Edits to a nanobody designed against a DUF4325 domain-containing protein

The target was a DUF4325 domain-containing protein: MKNIEISVAKDFSPAPGGRFKSQGDHSGEEFRDDILRPKLDIAIRENITLICNLDGCLGYPSSFLDESFGQLGREMKKKGIDILKYMTFISKDEPSLVENIQHYIRDN

The starting nanobody, numbered sequentially along its chain, was: DVQLQESGGGLVQAGGSLRLSCAASGSILSLDAIGWWRQAPGKEREFVARISKSGKIKLADSVKGRFTISIDSAENTLALQMNRLKPEDTAVYYCFAIGDDAYWGQGTQVTVSS

Here is the predicted structure of the unmutated complex.
């Protein structure tokens, strides 16, 4: 099976919001539950890579990143799974964003 | 929390210019992005312009070639230079910032008369 690619801007929203669905549209919780987790589950099951394209958004609140990538990383770590084995990132516009996301996933 | 305060709105004739400013309570350079949205009466908010942390600028198609966005790091302010204004540019203009969350200012009214 070919690797999976998602675009946050095209597949979710070009304007990521805050942490929780209760706070407004396009939250980290919504992205995690509706887009990220389902695609990651496929990538793990098929032993392939989920490629996350981060370009095209207006910006990323750190609470969004922590609630989506960070919380999913913490959840899967409890199951003995390092999600970074199954994910890579594209961020040409903001290269430092990749390091920030990896930090949230590692639960630091 | 980031607090944002807009200024520079007012009444201007079509074809004229106006310069909006946004003062931020924390360092603008530490934000992931800062920019402008606007809302005309009875319409949804629409994106206008923003500068990313790396200095990359995005403008809405409707304002390209007429509006310029910039940061004055010495004054810690964001500016929007609006040239060749049209009646359809009439709106409340909101400063917005992306940091730990998304933050909005109170808005400043821009009215373009024919």
């Amino acid at each position: 099976m070919k690797n999976i690619e998602i675009s946050v801007a095209k597949d979710f929203s070009p304007a990521p919001g805050g942490r929780f669905k209760s706070q407004g549209d396009h939250s980290g919780e919504e992205f995690r539950d509706d887009i990220l987790r389902p695609k990651l589950d496929i990538a793990i099951r098929e032993n392939i890579t989920l490629i996350c394209n981060l370009d095209g958004c207006l910006g990323y609140p750190s609470s969004f990143l922590d609630e989506s990538f960070g919380q999913l990383g913490r959840e899967m770590k409890k199951k003995g799974i390092d999600i970074l084995k199954y994910m890579t990132f594209i961020s040409k516009d903001e290269p430092s964003l990749v390091e920030n996301i990896q930090h949230y996933i590692r639960d630091n | 929390d980031v607090q944002l305060q807009e200024s520079g709105g007012g009444l201007v004739q079509a074809g004229g210019s106006l310069r909006l400013s946004c003062a931020a309570s924390g360092s603008i350079l530490s934000l992931d992005a800062i920019g402008w949205w606007r809302q005309a009466p009875g319409k949804e908010r629409e994106f206008v312009a923003r500068i990313s942390k790396s200095g990359k600028i995005k403008l809405a198609d409707s304002v390209k070639g007429r509006f310029t966005i910039s940061i004055d790091s010495a004054e810690n302010t964001l500016a929007l230079q609006m040239n060749r204004l049209k009646p359809e540019d009439t709106a409340v203009y909101y400063c917005f910032a992306i940091g730990d969350d998304a933050y909005w200012g109170q808005g400043t009214q821009v009215t373009v008369s024919s």

None of the binders was made or assayed, and all structures and binding outcomes are computed predictions.

The first candidate changed the binder's CDR2, with R to D at position 50 and S to G at position 52. R50 had lain against target L58 and hydrogen-bonded to its backbone, while S52 had bonded to target E94. With both edits in place, predicted binding was far weaker than for the starting nanobody, which remained the working design. The binder adopted a different pose, with D50 bonding to target S62 and G52 grazing it. Losing the original anchors probably caused the move, though the edits could not be separated.

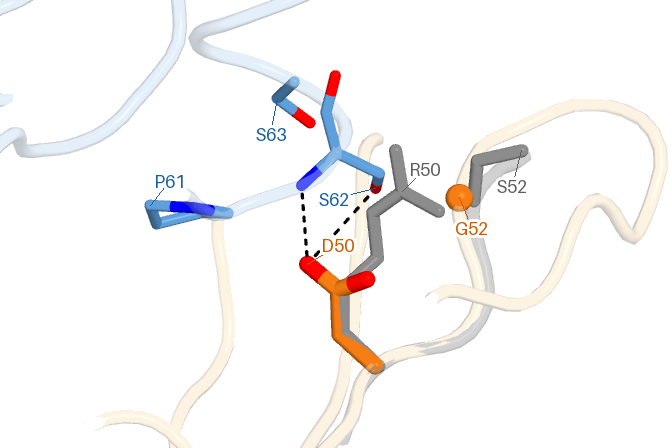
R to D at position 50 and S to G at position 52 near target P61, S62 and S63, with the old binder overlaid on the new pose (old side chains gray, new orange, target blue). The close-ups each come from a single predicted structure, whose polar contacts are dashed; a bond that most other predictions lack is treated as absent in the text.

The second candidate combined K to A at position 56 with I to A at position 98. K56 had rested against target D93, and I98, in CDR3, against target G59, Y60 and P61. With these edits, the binder was expected to bind less tightly. A56 only brushed target E94 and A98 lost target Y60, although binder A102 reached target G17. Reduced packing at either shortened side chain could account for the loss.

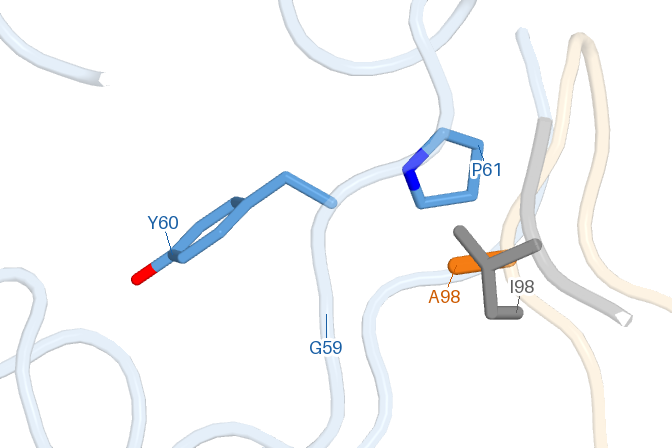
I to A at position 98, with target G59, Y60 and P61.

Next, S to Y at position 52 replaced a serine hydrogen-bonded to target E94. After this edit, the modelled binder held the target more loosely than the working design did. Y52 scarcely met target D93 and E94, and binder D32 and S54 lost their hydrogen bonds. The bulky ring probably shifted the interface, and new bonds from binder K58 and D101 to target D93 and G18, respectively, did not compensate.

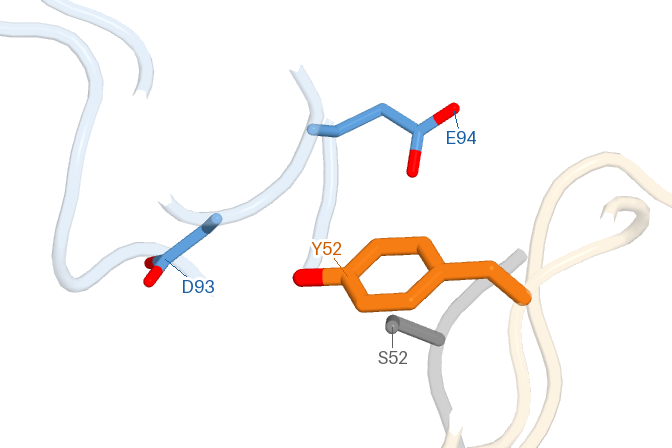
S to Y at position 52, with target D93 and E94.

In CDR1, D to Q at position 32 altered a residue bonded to the backbone of target Y60. The edit left predicted affinity about the same and was not kept. Q32 made only glancing contact with that tyrosine, suggesting that the hydrogen bond was dispensable.

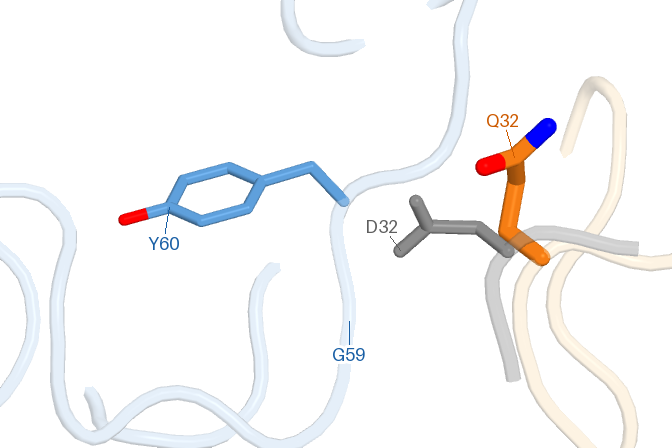
D to Q at position 32, with target G59 and Y60.

The neighbouring edit, A to S at position 33, added a hydroxyl where alanine had lightly touched target L58 and G59. It registered as a loss for predicted binding. S33 gained a hydrogen bond to the backbone of target L58, which perhaps failed to repay the cost of removing water from the hydroxyl.

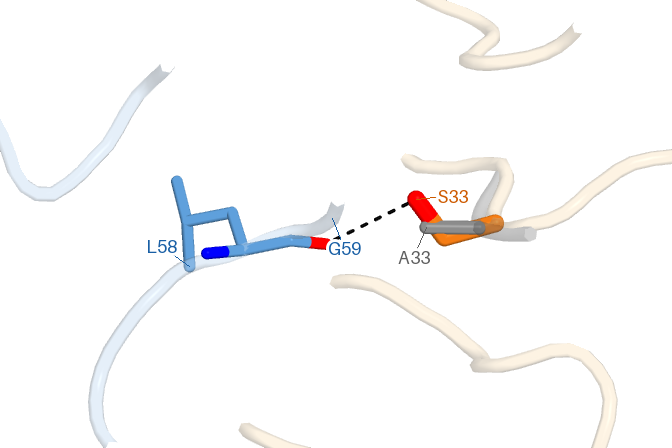
A to S at position 33, with target L58 and G59.

In CDR2, K to E at position 58 reversed the charge of a residue that had grazed target G56 and L58. With glutamate in place, computed binding was weaker than for the working design. Binder E58 just reached target D93. Binder D32, S52 and S54 lost their hydrogen bonds, while D101 gained one to the target G18 backbone. Repulsion from the acidic target pair D93 and E94 was a plausible cause.

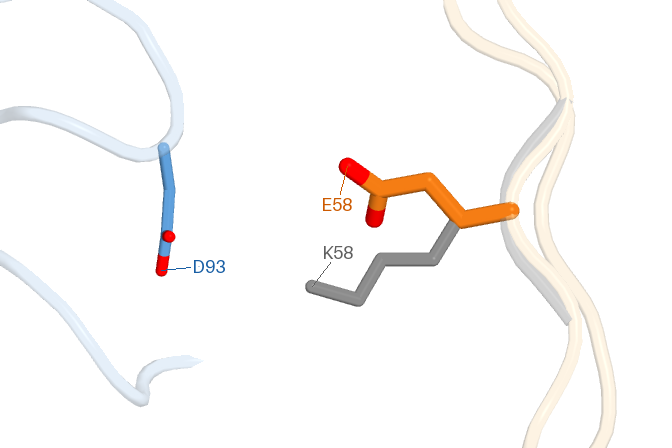
K to E at position 58 near target D93, with the old binder overlaid on the new pose.

The seventh candidate carried R to H at position 50, where arginine had packed against target L58 and bonded to its backbone. With histidine, the binder was expected to bind far less tightly. No reliable pose emerged, but the shorter side chain presumably could not reproduce arginine's reach.

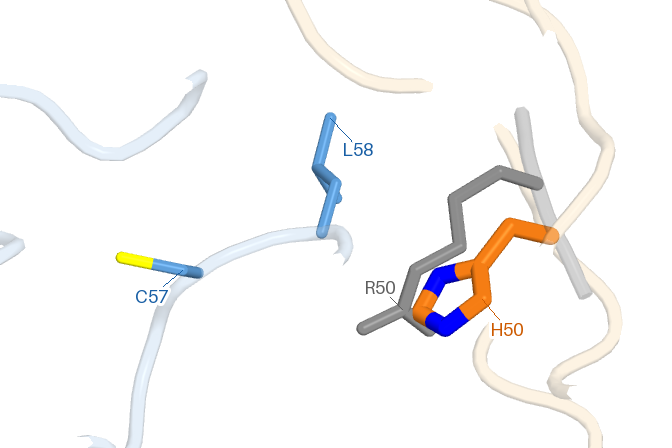
R to H at position 50, with target C57 and L58.

D to K at position 32 was then paired with G to D at position 99. D32 had bonded to the target Y60 backbone, and G99 had paired backbone to backbone with target S62. After both edits, the binder was predicted to hold on about as tightly as the working design, which was retained. K32 settled against target S62, and binder S52 lost its bond to target E94. D99 kept the backbone pairing, which evidently did not require glycine.

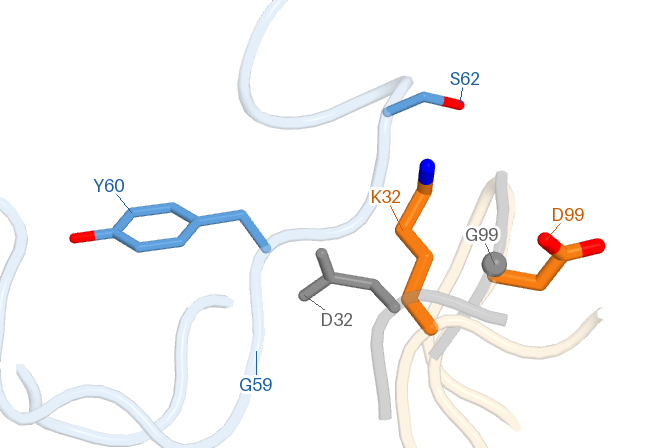
G to D at position 99 and D to K at position 32, with target G59, Y60 and S62.

Another candidate joined S to H at position 54 with I to P at position 98. S54 had bonded to target E94, and I98 had covered target G59 through P61. The pair left the nanobody a far weaker predicted binder. Its pose was uncertain, so a lost serine bond and a proline-distorted CDR3 both remained possible causes.

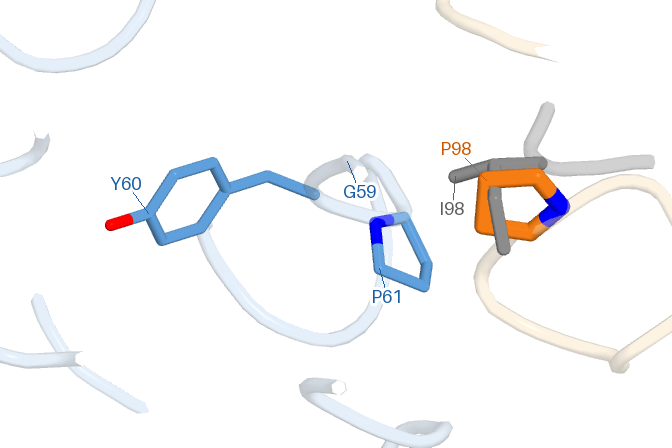
I to P at position 98, overlaid on the earlier pose, with target G59, Y60 and P61.

G to P at position 99 changed the residue whose backbone paired with target S62. This amounted to a large loss for computed binding. The binder could not be placed with confidence. Proline lacks an amide hydrogen and restricts the main chain, and either property could have broken the pairing.

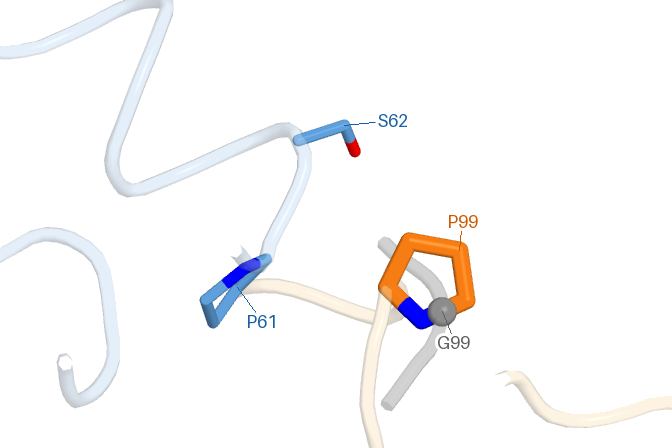
G to P at position 99, with target P61 and S62.

I to L at position 98 moved a branch in the side chain lying over target G59, Y60 and P61. With leucine in place, predicted binding was far weaker than for the working design. There was no dependable pose to inspect, but the result suggested that shape mattered here as well as hydrophobicity.

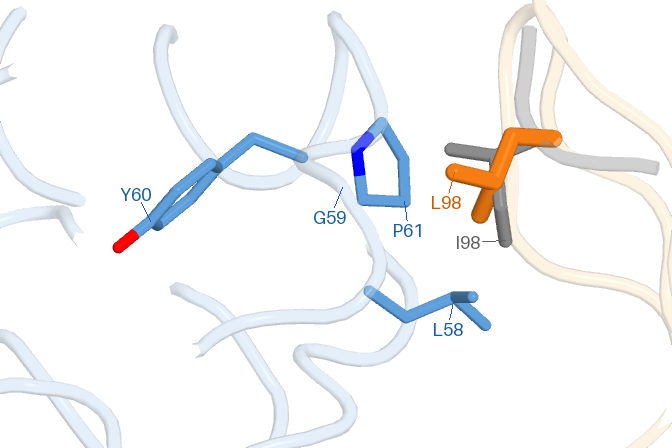
I to L at position 98, with target L58 through P61.

D to E at position 32 lengthened the acidic side chain bonded to the target Y60 backbone. With this edit, the binder was expected to bind more tightly, and it became the working design. E32 lost the hydrogen bond and only skimmed the tyrosine, so the contacts did not explain the gain.

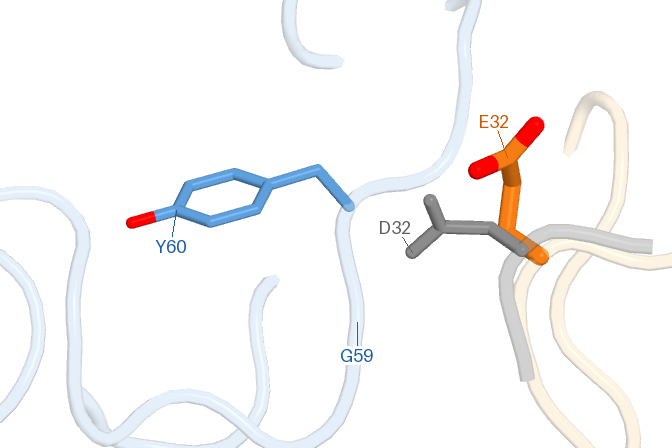
D to E at position 32, with target G59 and Y60.

R to I at position 50 replaced an arginine that now bonded to the backbones of target C57 and L58 and lay against the latter. After the edit, the modelled binder held on far more loosely than the working design. I50 preserved the packing without those bonds, and binder S52 and S54 released target E94. New contacts from binder D100 and A102 did not compensate, implying that arginine's polar tip was important.

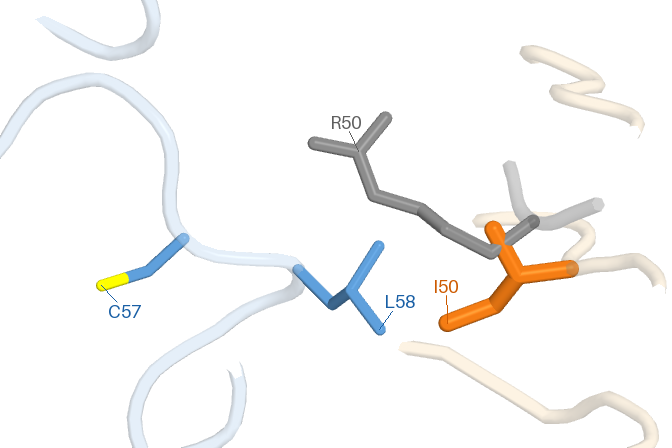
R to I at position 50, with target C57 and L58.

I to V at position 98 trimmed the side chain covering target G59 through P61. It left an about equally good predicted binder and was not carried forward. V98 kept those contacts, and binder F96 came against target L58. Valine shares isoleucine's branch at the beta carbon, which may explain why it fitted where leucine had not.

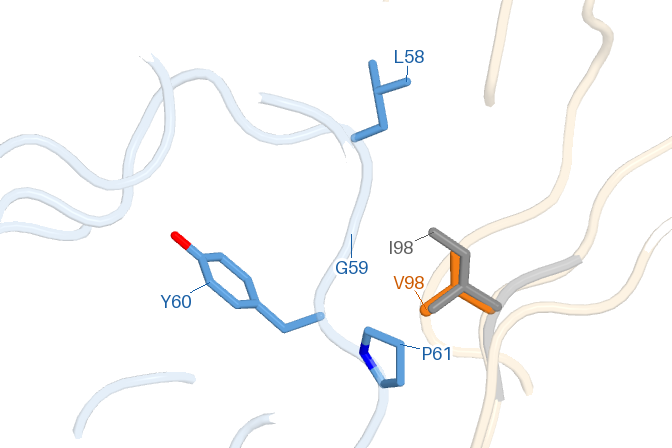
I to V at position 98, with target L58 through P61.

D to H at position 100 altered a CDR3 residue whose backbone bonded to the backbone and side chain of target S63. The edit proved essentially neutral for predicted binding and was set aside. H100 retained those bonds, added others to target S62 and leaned against target S63. The main chain probably did most of the work at this position.

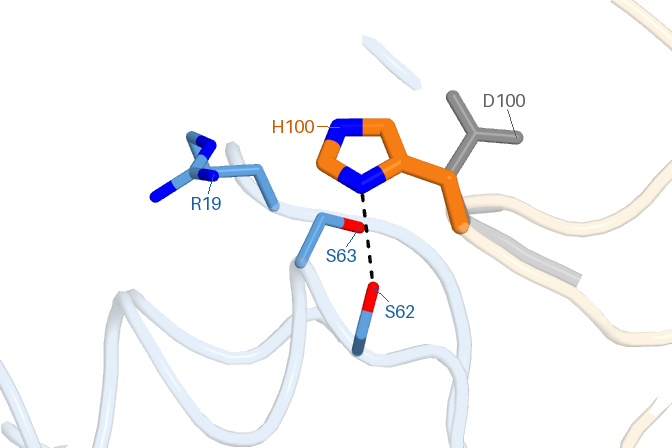
D to H at position 100, with target R19, S62 and S63.

F to D at position 96 changed a CDR3 residue with no consistent target contact in the working design. With aspartate in place, computed binding was far weaker. D96 also lacked a stable contact, so the contacts offered no explanation. A charge may have disturbed the binder's own packing or the nonpolar surroundings of target L58.

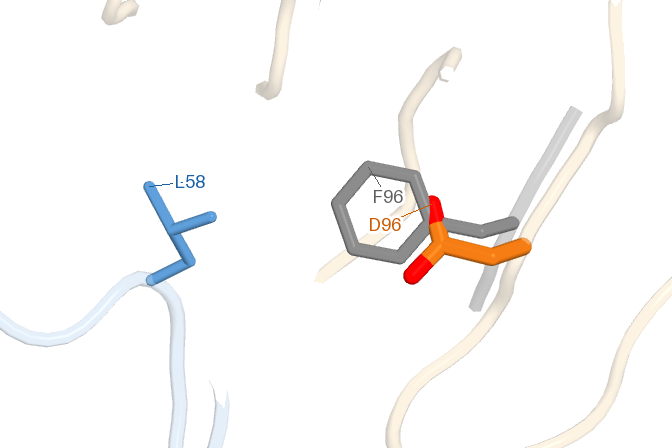
F to D at position 96, with target L58.

The next candidate combined K to M at position 58 with G to L at position 99. Binder K58 had brushed target G56 and L58, and G99 had paired with the target S62 backbone. With both edits, the binder was expected to bind more tightly, and it became the working design. M58 packed against target L58, L99 kept the pairing, and binder S54 gained a bond to the target D93 backbone. Better burial of the target leucine may have helped, but neither edit was examined alone.

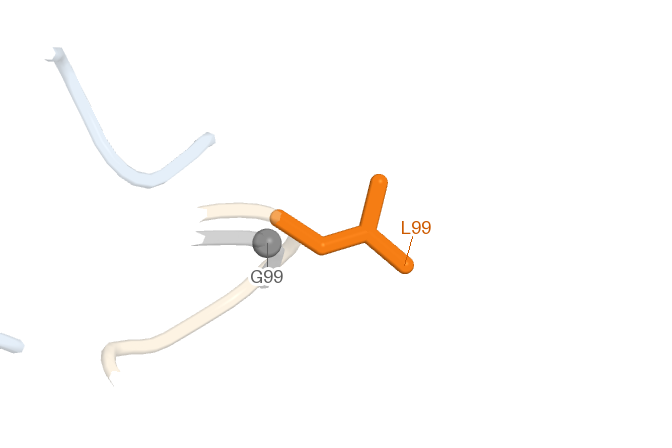
G to L at position 99, with no target residue close enough to be drawn.

A to N at position 102 placed an amide at a CDR3 site that had made no lasting target contact. After this edit, the binder was predicted to hold on more tightly than the working design, which it replaced. N102 hydrogen-bonded to the backbone of target P16, and binder I98 extended its packing to target L58. The asparagine probably supplied an anchor on another target loop.

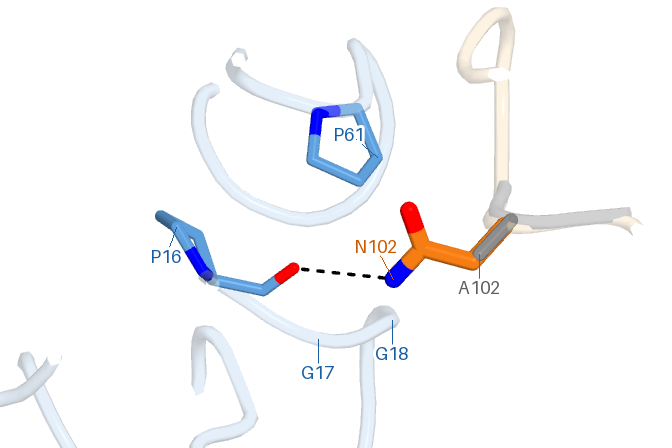
A to N at position 102, with target P16, G17, G18 and P61.

I to L at position 98 was then made in this background, where isoleucine spanned target L58 through P61. The edit left the nanobody a far weaker predicted binder. L98 retained only target G59, and the backbone of binder S54 lost a bond to target E94. Leucine's more distant branch apparently could not follow this stretch of the target.

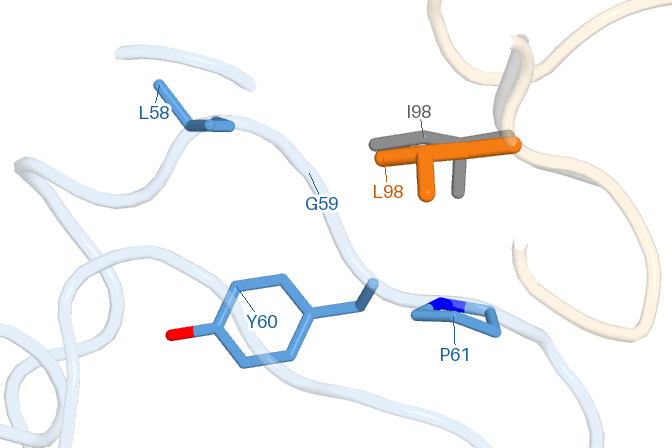
I to L at position 98, with target L58, G59, Y60 and P61.

The best design carried D to E at position 32, K to M at position 58, G to L at position 99 and A to N at position 102. It had a confidently modelled interface and was predicted to bind far better than the starting nanobody.

Its sequence was: DVQLQESGGGLVQAGGSLRLSCAASGSILSLEAIGWWRQAPGKEREFVARISKSGKIMLADSVKGRFTISIDSAENTLALQMNRLKPEDTAVYYCFAILDDNYWGQGTQVTVSS

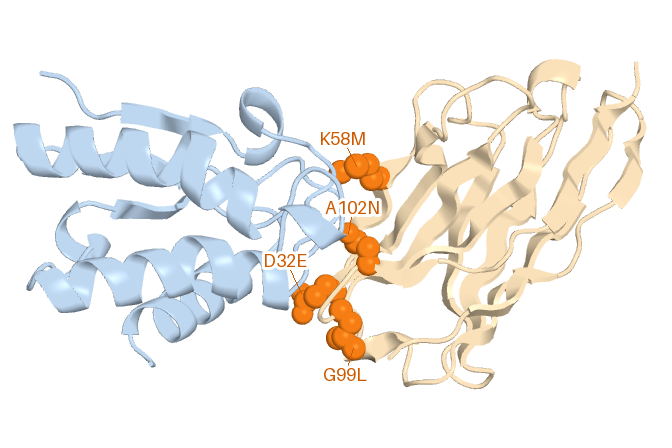
The final complex, with the target pale blue, the binder pale orange and side chains that differ from the start as orange spheres.

Overall, the predictions favored a binder that surrounded target L58 with nonpolar side chains, here framework W37 and F47 together with M58, F96 and I98. They favored arginine at position 50 for bonding to the target C57 and L58 backbone, and beta-branched isoleucine or valine at position 98 for covering target G59 through P61. The acidic target pair D93 and E94 was matched by small hydroxyl side chains at binder positions 52 and 54 and lysine at 56. Binder positions 99 and 100 held target S62 and S63 through the main chain and tolerated varied side chains, while asparagine at 102 reached target P16. Glutamate was preferred at binder position 32, for reasons that remained unclear. The predictions argued against replacing binder R50, and against serine at 33, tyrosine at 52, acidic residues at 58 or 96, leucine at 98 and proline at 99.